Nanobody substitutions at a thioredoxin interface

The target is thioredoxin: MEVNDKNFNEEIIESKIPVLIEFWASWCIPCKTIDYLLKELDEEYNGRIKIAKLNIDRNRITPRNYEVTGIPTFLTFKNGEIKEKIVGAQTKQNLIKLIDSVLK

The starting nanobody, numbered sequentially along its chain: EVQLVESGGGLVQAGESLRLSCAASGSSIRDYNAGWYRQPPGKQREGVAAISAVGLASYAESVKGRFAISKANAKNTVYLQMNSLRPEDTAVYYCKVWDDDDEYWGQGTQVTVSS

The predicted pose of the binder on its target:
Amino acid sequence: MEVNDKNFNEEIIESKIPVLIEFWASWCIPCKTIDYLLKELDEEYNGRIKIAKLNIDRNRITPRNYEVTGIPTFLTFKNGEIKEKIVGAQTKQNLIKLIDSVLK
Amino acid sequence: EVQLVESGGGLVQAGESLRLSCAASGSSIRDYNAGWYRQPPGKQREGVAAISAVGLASYAESVKGRFAISKANAKNTVYLQMNSLRPEDTAVYYCKVWDDDDEYWGQGTQVTVSS
């Protein structure tokens, strides 16, 4: 799901299930591949994880607050707390590891 | 209007490094995004690295950890540092700068990596 600076707290921080969020932009070189991977994973996890995206060109507050320095950047949240931050393109296997880690 | 001239290409051995430069003239590139794209022999042009006007970078998976893009606004120049070069990195490398309205391309510089 797409989130923005206005709804970040409600959708990410106050989420009752763990969250994986991608920071992205239209000029991001690997993000098309990542987008397809995230759609697949969303279906495979069937509501066990919330998968979200935030466009850094349209939202300037949240990326600054989490010190996003490159894209894609992935953050995981559980119970409103950040658990991991990973910068750069990731394989499907690495994304699975990231999700499974926050689900535990 | 912006004109871009790439330099720093050449013939190198696998494992070596090169730094490409993209000198801009005509107007400042401070408010532009910048990127490097390459066309390997017989293949389509592909993205390599990009950097936003405010300095956020993005890399192709194949070059992550080996290449670094930077934009030096004071020199009106975009750089690509290429480390640990492989024969697969052989291509013509093109510089691009763009904003919401305009985009400009350089003429390209050949990089050839031999074993």

Every structure and outcome here comes from computer prediction, and none was measured in a binding experiment.

Round 1. Asp100Glu, in the nanobody's CDR3, leaves predicted binding about where it started. Neither the aspartate nor the glutamate holds a steady contact with thioredoxin, so lengthening the acid by a methylene has little to act on. Elsewhere, the binder's Ala50 loses its contact with target Ile29, at no evident cost. The starting sequence remains the best design so far.

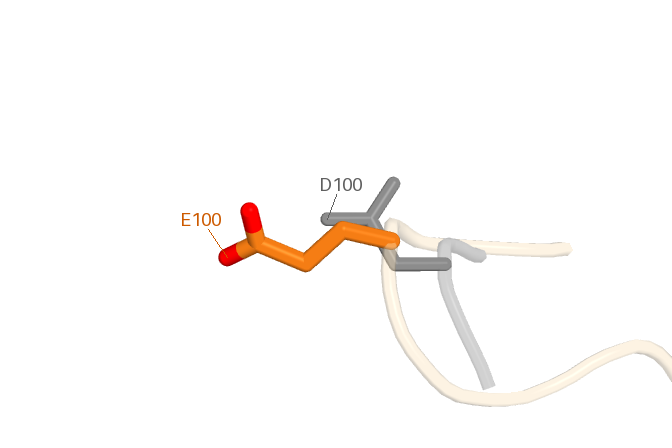
Asp100Glu, with the old side chain in gray and the new one in orange; target residues are blue in these close-ups, but none is near enough to appear here. Here and below, any dashes link polar atoms that lie close in one sampled model; some don't hold up in repeat predictions, and the text doesn't count them.

Round 2. Ser52Thr, in CDR2, is predicted to diminish binding sharply. The serine rests against the target's Trp27, whereas with threonine the complex cannot be modelled reliably, so there are no new contacts to read. Threonine keeps the hydroxyl and adds a methyl branch close to the backbone, which suggests there is very little spare room beside that tryptophan. Ser52 stays.

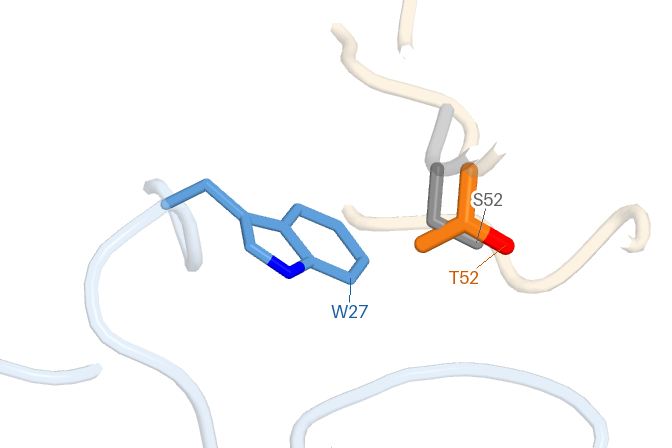
Ser52Thr beside the target's Trp27.

Round 3. Ala50Phe and Ala57Leu, made together in CDR2, underperform badly in silico. In the starting design, Ala50 sits against target Trp27 and Ile29, and the main chain of Ala57 hydrogen-bonds to that of target Ile71. The variant gives no trustworthy binding arrangement. A phenyl ring may be too much for a space that a methyl already fills, but this pair cannot tell us which substitution does the damage. Both are dropped.

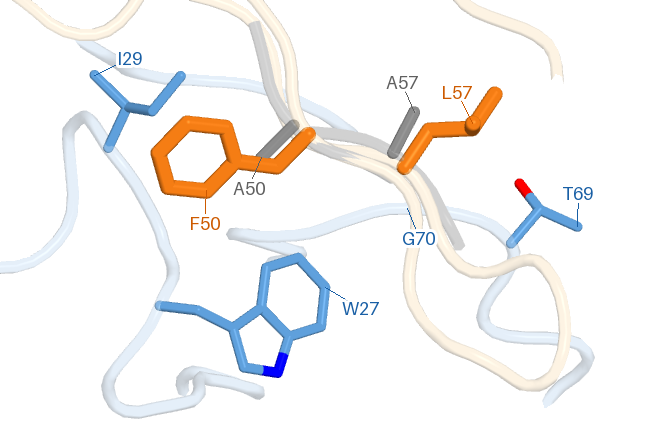
Ala50Phe and Ala57Leu, with target residues Trp27, Ile29, Thr69 and Gly70.

Round 4. Ala57Thr on its own outperforms the starting design in silico. The backbone hydrogen bond to target Ile71 survives, and position 57 now pairs with the backbone of target Thr69 as well. Since these are main-chain bonds, the side chain presumably helps indirectly. Threonine is comfortable in an extended conformation and may help this part of CDR2 lie along the target's loop. This becomes the best design so far.

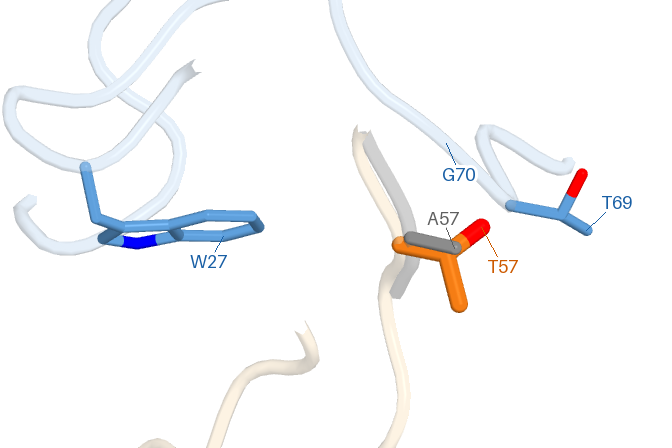
Ala57Thr near the target's Trp27, Thr69 and Gly70.

Round 5. Asp100Glu, now on the Thr57 background, makes no appreciable difference to predicted binding. As in round 1, neither acid settles against the target, so this CDR3 position appears indifferent to the choice between them. Asp100 is retained.

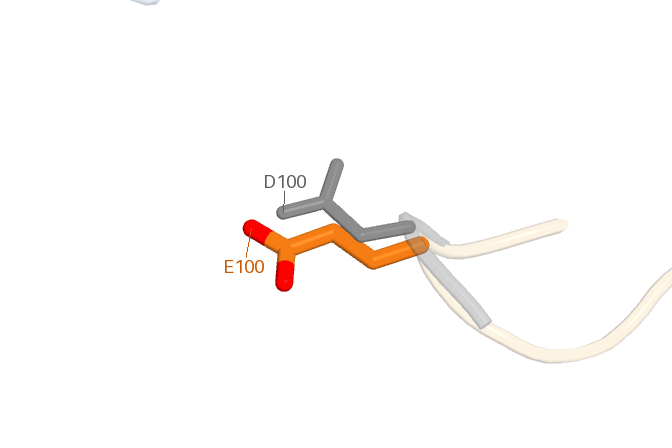
Asp100Glu, with no target residue close enough to be drawn.

Round 6. With Thr57Ile, the nanobody underperforms the best design so far in silico. Isoleucine preserves the backbone hydrogen bonds to target Thr69 and Ile71, so the contacts do not explain the loss. Both side chains are branched at the beta carbon, which suggests that branching alone is not what makes threonine useful. Thr57 is kept.

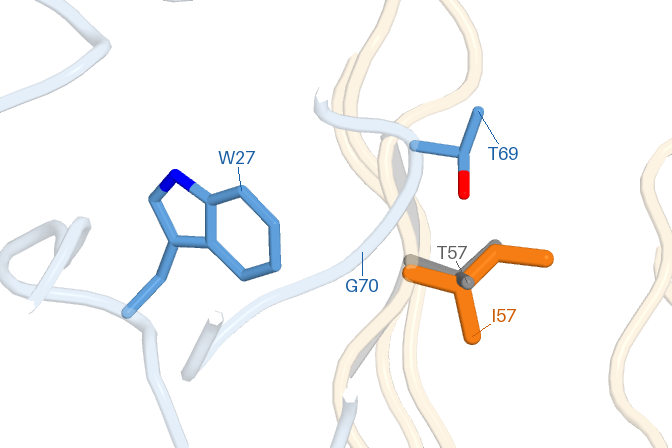
Thr57Ile, shown with Trp27, Thr69 and Gly70 of the target.

Round 7. Trp98Phe and Asp102Asn, both in CDR3, are together predicted to boost binding. Phenylalanine takes over the tryptophan's contact with target Trp27, while position 102 has no lasting target contact as either aspartate or asparagine. The smaller ring might sit more easily against Trp27, or removing a negative charge might help at a distance. The contacts do not settle it, and neither substitution is tested alone. Both are carried forward.

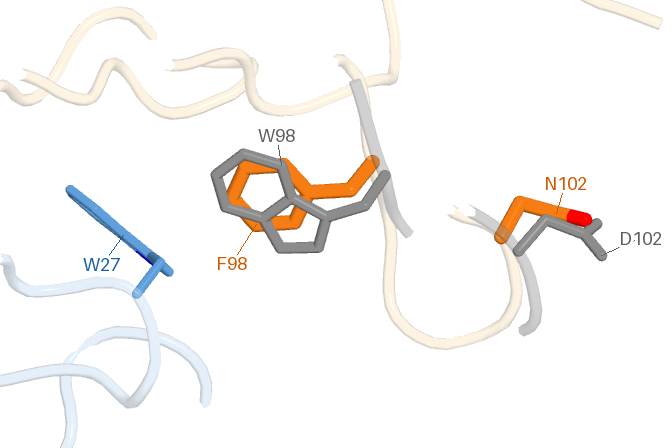
Trp98Phe and Asp102Asn, with the target's Trp27.

Round 8. Gly55Ala plus Tyr59Gly, in CDR2, is predicted to diminish binding. Position 55 only grazes target Thr69 before and after. Tyr59 brushes target Ile29, Pro30 and Ile71, and the glycine replacing it stays in similarly faint contact, now with Ala89 too. Such small differences hardly account for the result. The cost could lie in the loop's own shape, since the pair restricts the backbone at one position and loosens it at another. Neither is kept.

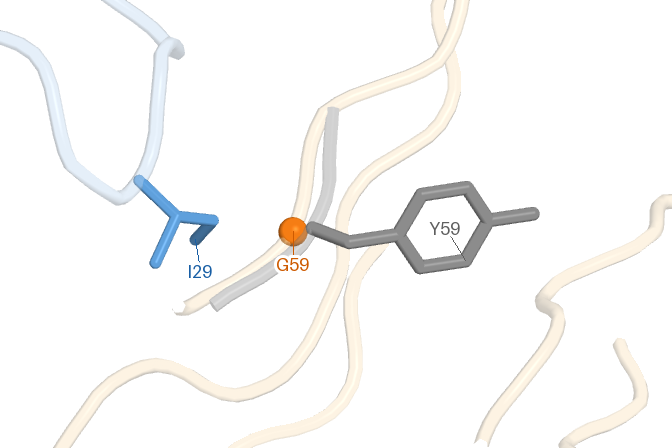
Tyr59Gly next to target Ile29.

Round 9. Leu56Phe, in CDR2, outperforms the best design so far in silico. By this stage the leucine lies against the target's Trp27, Ile56 and Thr69. Phenylalanine keeps all of these and also reaches Pro63 and Val68. This patch is largely nonpolar, and the likely explanation is that a flat, longer side chain covers more of it than leucine can. Phe56 joins the design.

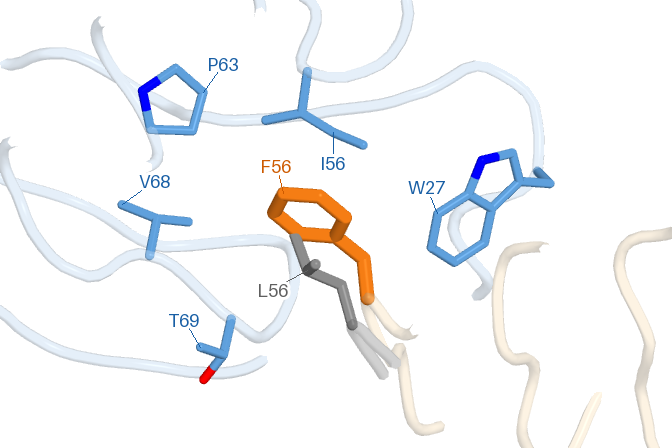
Leu56Phe among target residues Trp27, Ile56, Pro63, Val68 and Thr69.

Round 10. Ser52Lys brings a steep drop in predicted binding. The lysine still touches target Trp27 and forms a salt bridge with target Asp57, but the binder's Phe56 loses its contact with target Pro63. As with threonine, the simplest reading is that a side chain larger than serine fits poorly here, and the ion pair does not make up for it. The substitution is discarded.

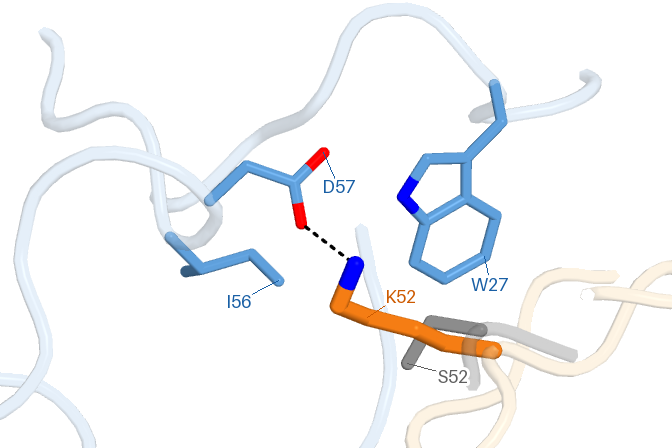
Ser52Lys with the target's Trp27, Ile56 and Asp57.

Round 11. Phe56Trp underperforms in silico. The indole keeps contact with target Trp27, Ile56 and Thr69 and picks up Gly70, but gives up Pro63 and Val68. The binder's Thr57 also loses its backbone bonds to target Thr69 and Ile71, and its Ser58 no longer bonds to Ile71. New contacts appear elsewhere: binder Asn33 meets target Trp27, binder Phe98 meets target Ser26, and binder Asp100 forms a salt bridge with target Arg58. It looks as though the larger ring shifts the nanobody, trading its backbone pairing for less useful contacts. Phe56 remains.

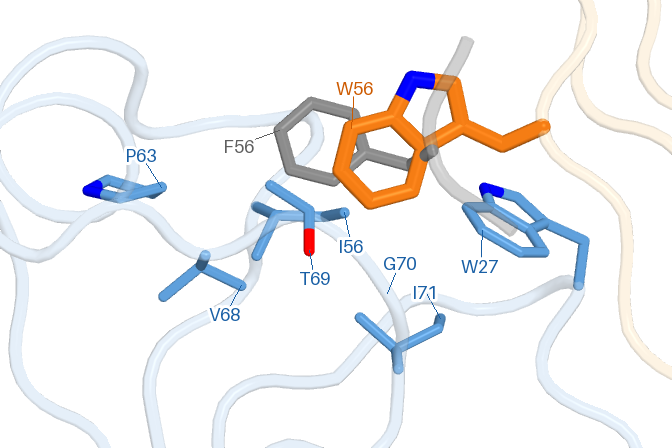
Phe56Trp, surrounded by target Trp27, Ile56, Pro63, Val68, Thr69, Gly70 and Ile71.

Round 12. Ser52Arg falls far below the best design so far in silico. Where serine simply touches target Trp27, arginine also contacts target Ile56, hydrogen-bonds to its backbone and forms a salt bridge with target Asp57. It also puts a positive charge near target Arg60. That repulsion may contribute, but size is the explanation that covers threonine, lysine and arginine alike. Extra contacts do not necessarily make a better design, and Ser52 stays.

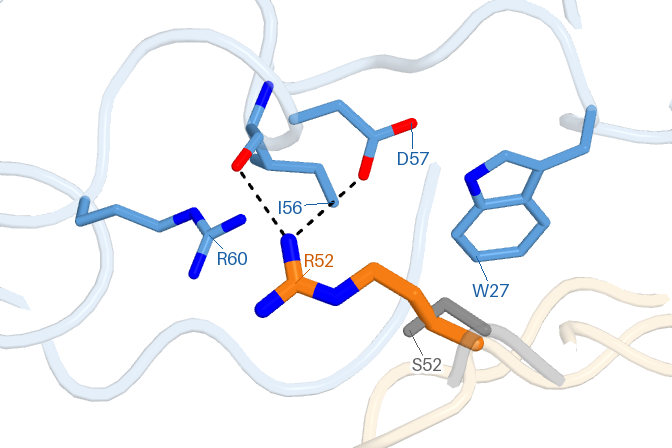
Ser52Arg alongside target Trp27, Ile56, Asp57 and Arg60.

Round 13. Ser58Val, in CDR2, is predicted to diminish binding severely. The serine nestles against target Trp27, Cys28 and Ile71 and hydrogen-bonds to the backbones of Ile29 and Ile71. With valine, the prediction finds no convincing way to dock the nanobody. Valine has no hydroxyl and is bulkier, so it probably both crowds the site and leaves target backbone groups without a partner. Ser58 is retained.

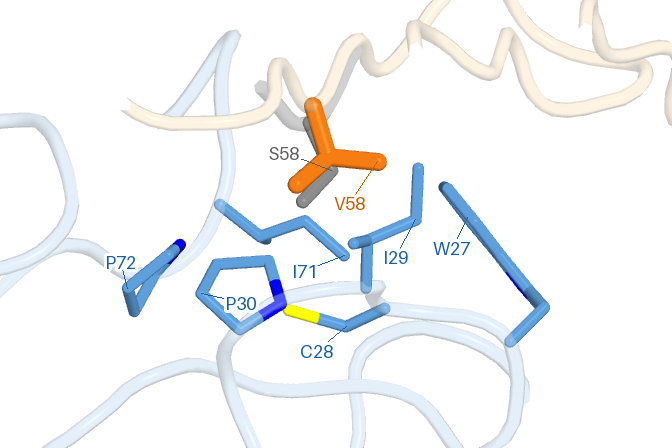
Ser58Val with Trp27, Cys28, Ile29, Pro30, Ile71 and Pro72 of the target.

Round 14. Asn33Ile in CDR1, combined with Thr57Ile in CDR2, performs about level with the best design so far in silico. Asn33 only skims target Trp27, whereas isoleucine makes firm nonpolar contact with it. Ile57 again keeps the backbone bonds to target Thr69 and Ile71. Because Thr57Ile alone was unfavorable in round 6, Ile33 may be offsetting a penalty, although the rest of the design has changed since then. Neither substitution is adopted.

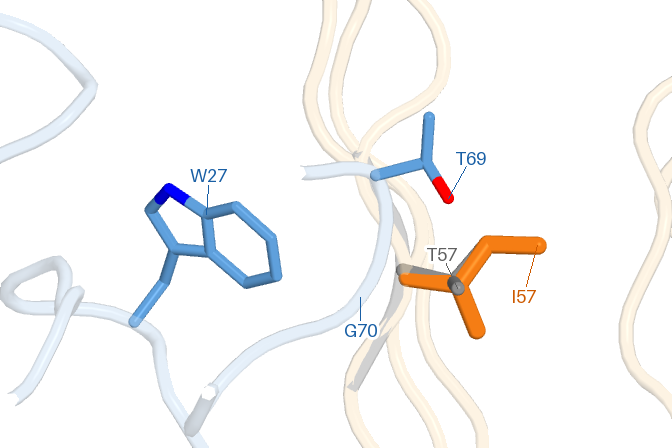
Thr57Ile, drawn with target Trp27, Thr69 and Gly70.

Round 15. Ala50Gly causes a large fall in predicted binding. Without the methyl, position 50 keeps only a faint touch on target Trp27 and Ile29. Binder Asn33 moves against Trp27, but in the framework Glu61 loses its contact with target Ala89, and Lys64 loses its hydrogen bond to that residue's backbone. The methyl seems to fill a small gap and help seat the nanobody, and glycine's flexibility may add to the harm. Ala50 stays.

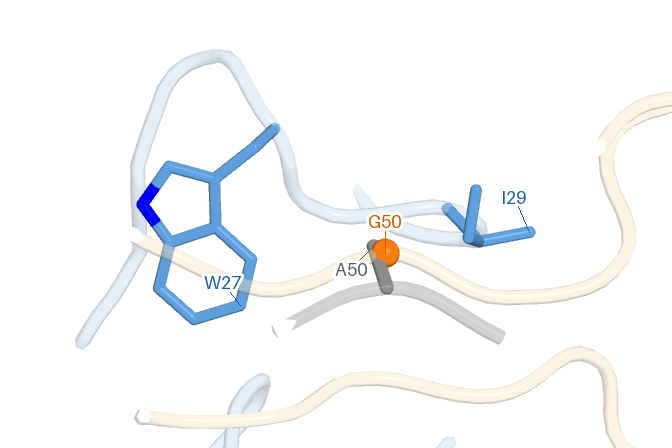
Ala50Gly facing the target's Trp27 and Ile29.

Round 16. Phe56Tyr together with Thr57Phe leaves predicted binding essentially unchanged. Tyrosine touches the same target residues as phenylalanine: Trp27, Ile56, Pro63, Val68 and Thr69. Phe57 preserves the backbone bonds to target Thr69 and Ile71 and adds contact with Thr69 and Gly70. Position 57 can evidently accommodate a ring, which points toward Ala50Phe as the likelier problem in round 3. With no net gain, the pair is not carried forward.

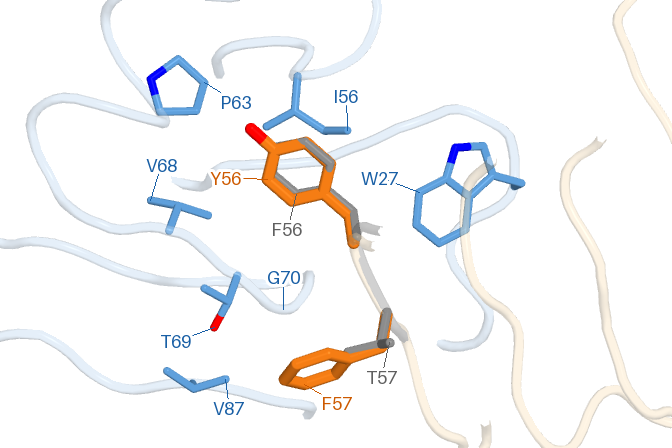
Phe56Tyr and Thr57Phe with target Trp27, Ile56, Pro63, Val68, Thr69, Gly70 and Val87.

The best design overall is the one from round 9, carrying Leu56Phe, Ala57Thr, Trp98Phe and Asp102Asn. It far outperforms the starting nanobody in silico, and its interface is predicted with confidence.

Its sequence is: EVQLVESGGGLVQAGESLRLSCAASGSSIRDYNAGWYRQPPGKQREGVAAISAVGFTSYAESVKGRFAISKANAKNTVYLQMNSLRPEDTAVYYCKVFDDDNEYWGQGTQVTVSS

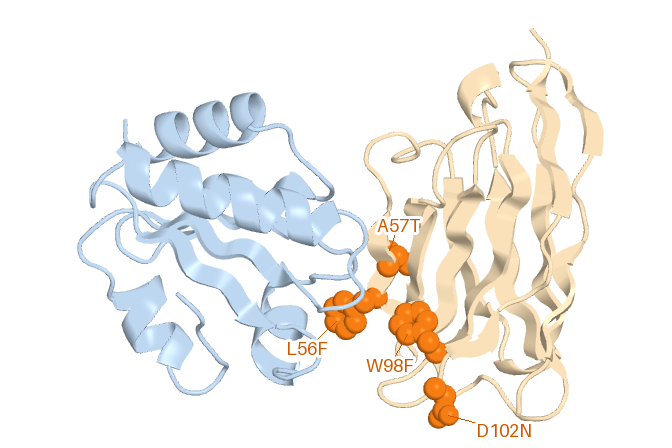
The final complex, with thioredoxin in pale blue, the nanobody in pale orange and the side chains that differ from the start as orange spheres.

For this target, the predictions favor an interface carried mainly by CDR2, wrapped around thioredoxin's Trp27 and paired with its backbone at Thr69 and Ile71. On the binder, they favor small residues at three positions: alanine at 50 against target Trp27 and Ile29, serine at 52 beside Trp27, and serine at 58 bonding to the target's main chain. Bulk pays at binder position 56, where phenylalanine spans the nonpolar patch out to target Pro63 and Val68. Threonine is favored at 57, though other residues keep the backbone pairing, and Tyr56 with Phe57 does about as well. Around this core, binder Phe98, which arrived together with Asn102, supplies an aromatic contact to Trp27, while framework Glu61 and Lys64 hold the edge at target Gly88 and Ala89.

The predictions argue against enlarging binder Ser52, even to gain a salt bridge, and against glycine at 50, valine at 58, tryptophan at 56, isoleucine alone at 57, and the Gly55Ala and Tyr59Gly or Ala50Phe and Ala57Leu pairs. They favor keeping the small residues and the backbone hydrogen bonds intact, and adding nonpolar surface only where the target has room for it.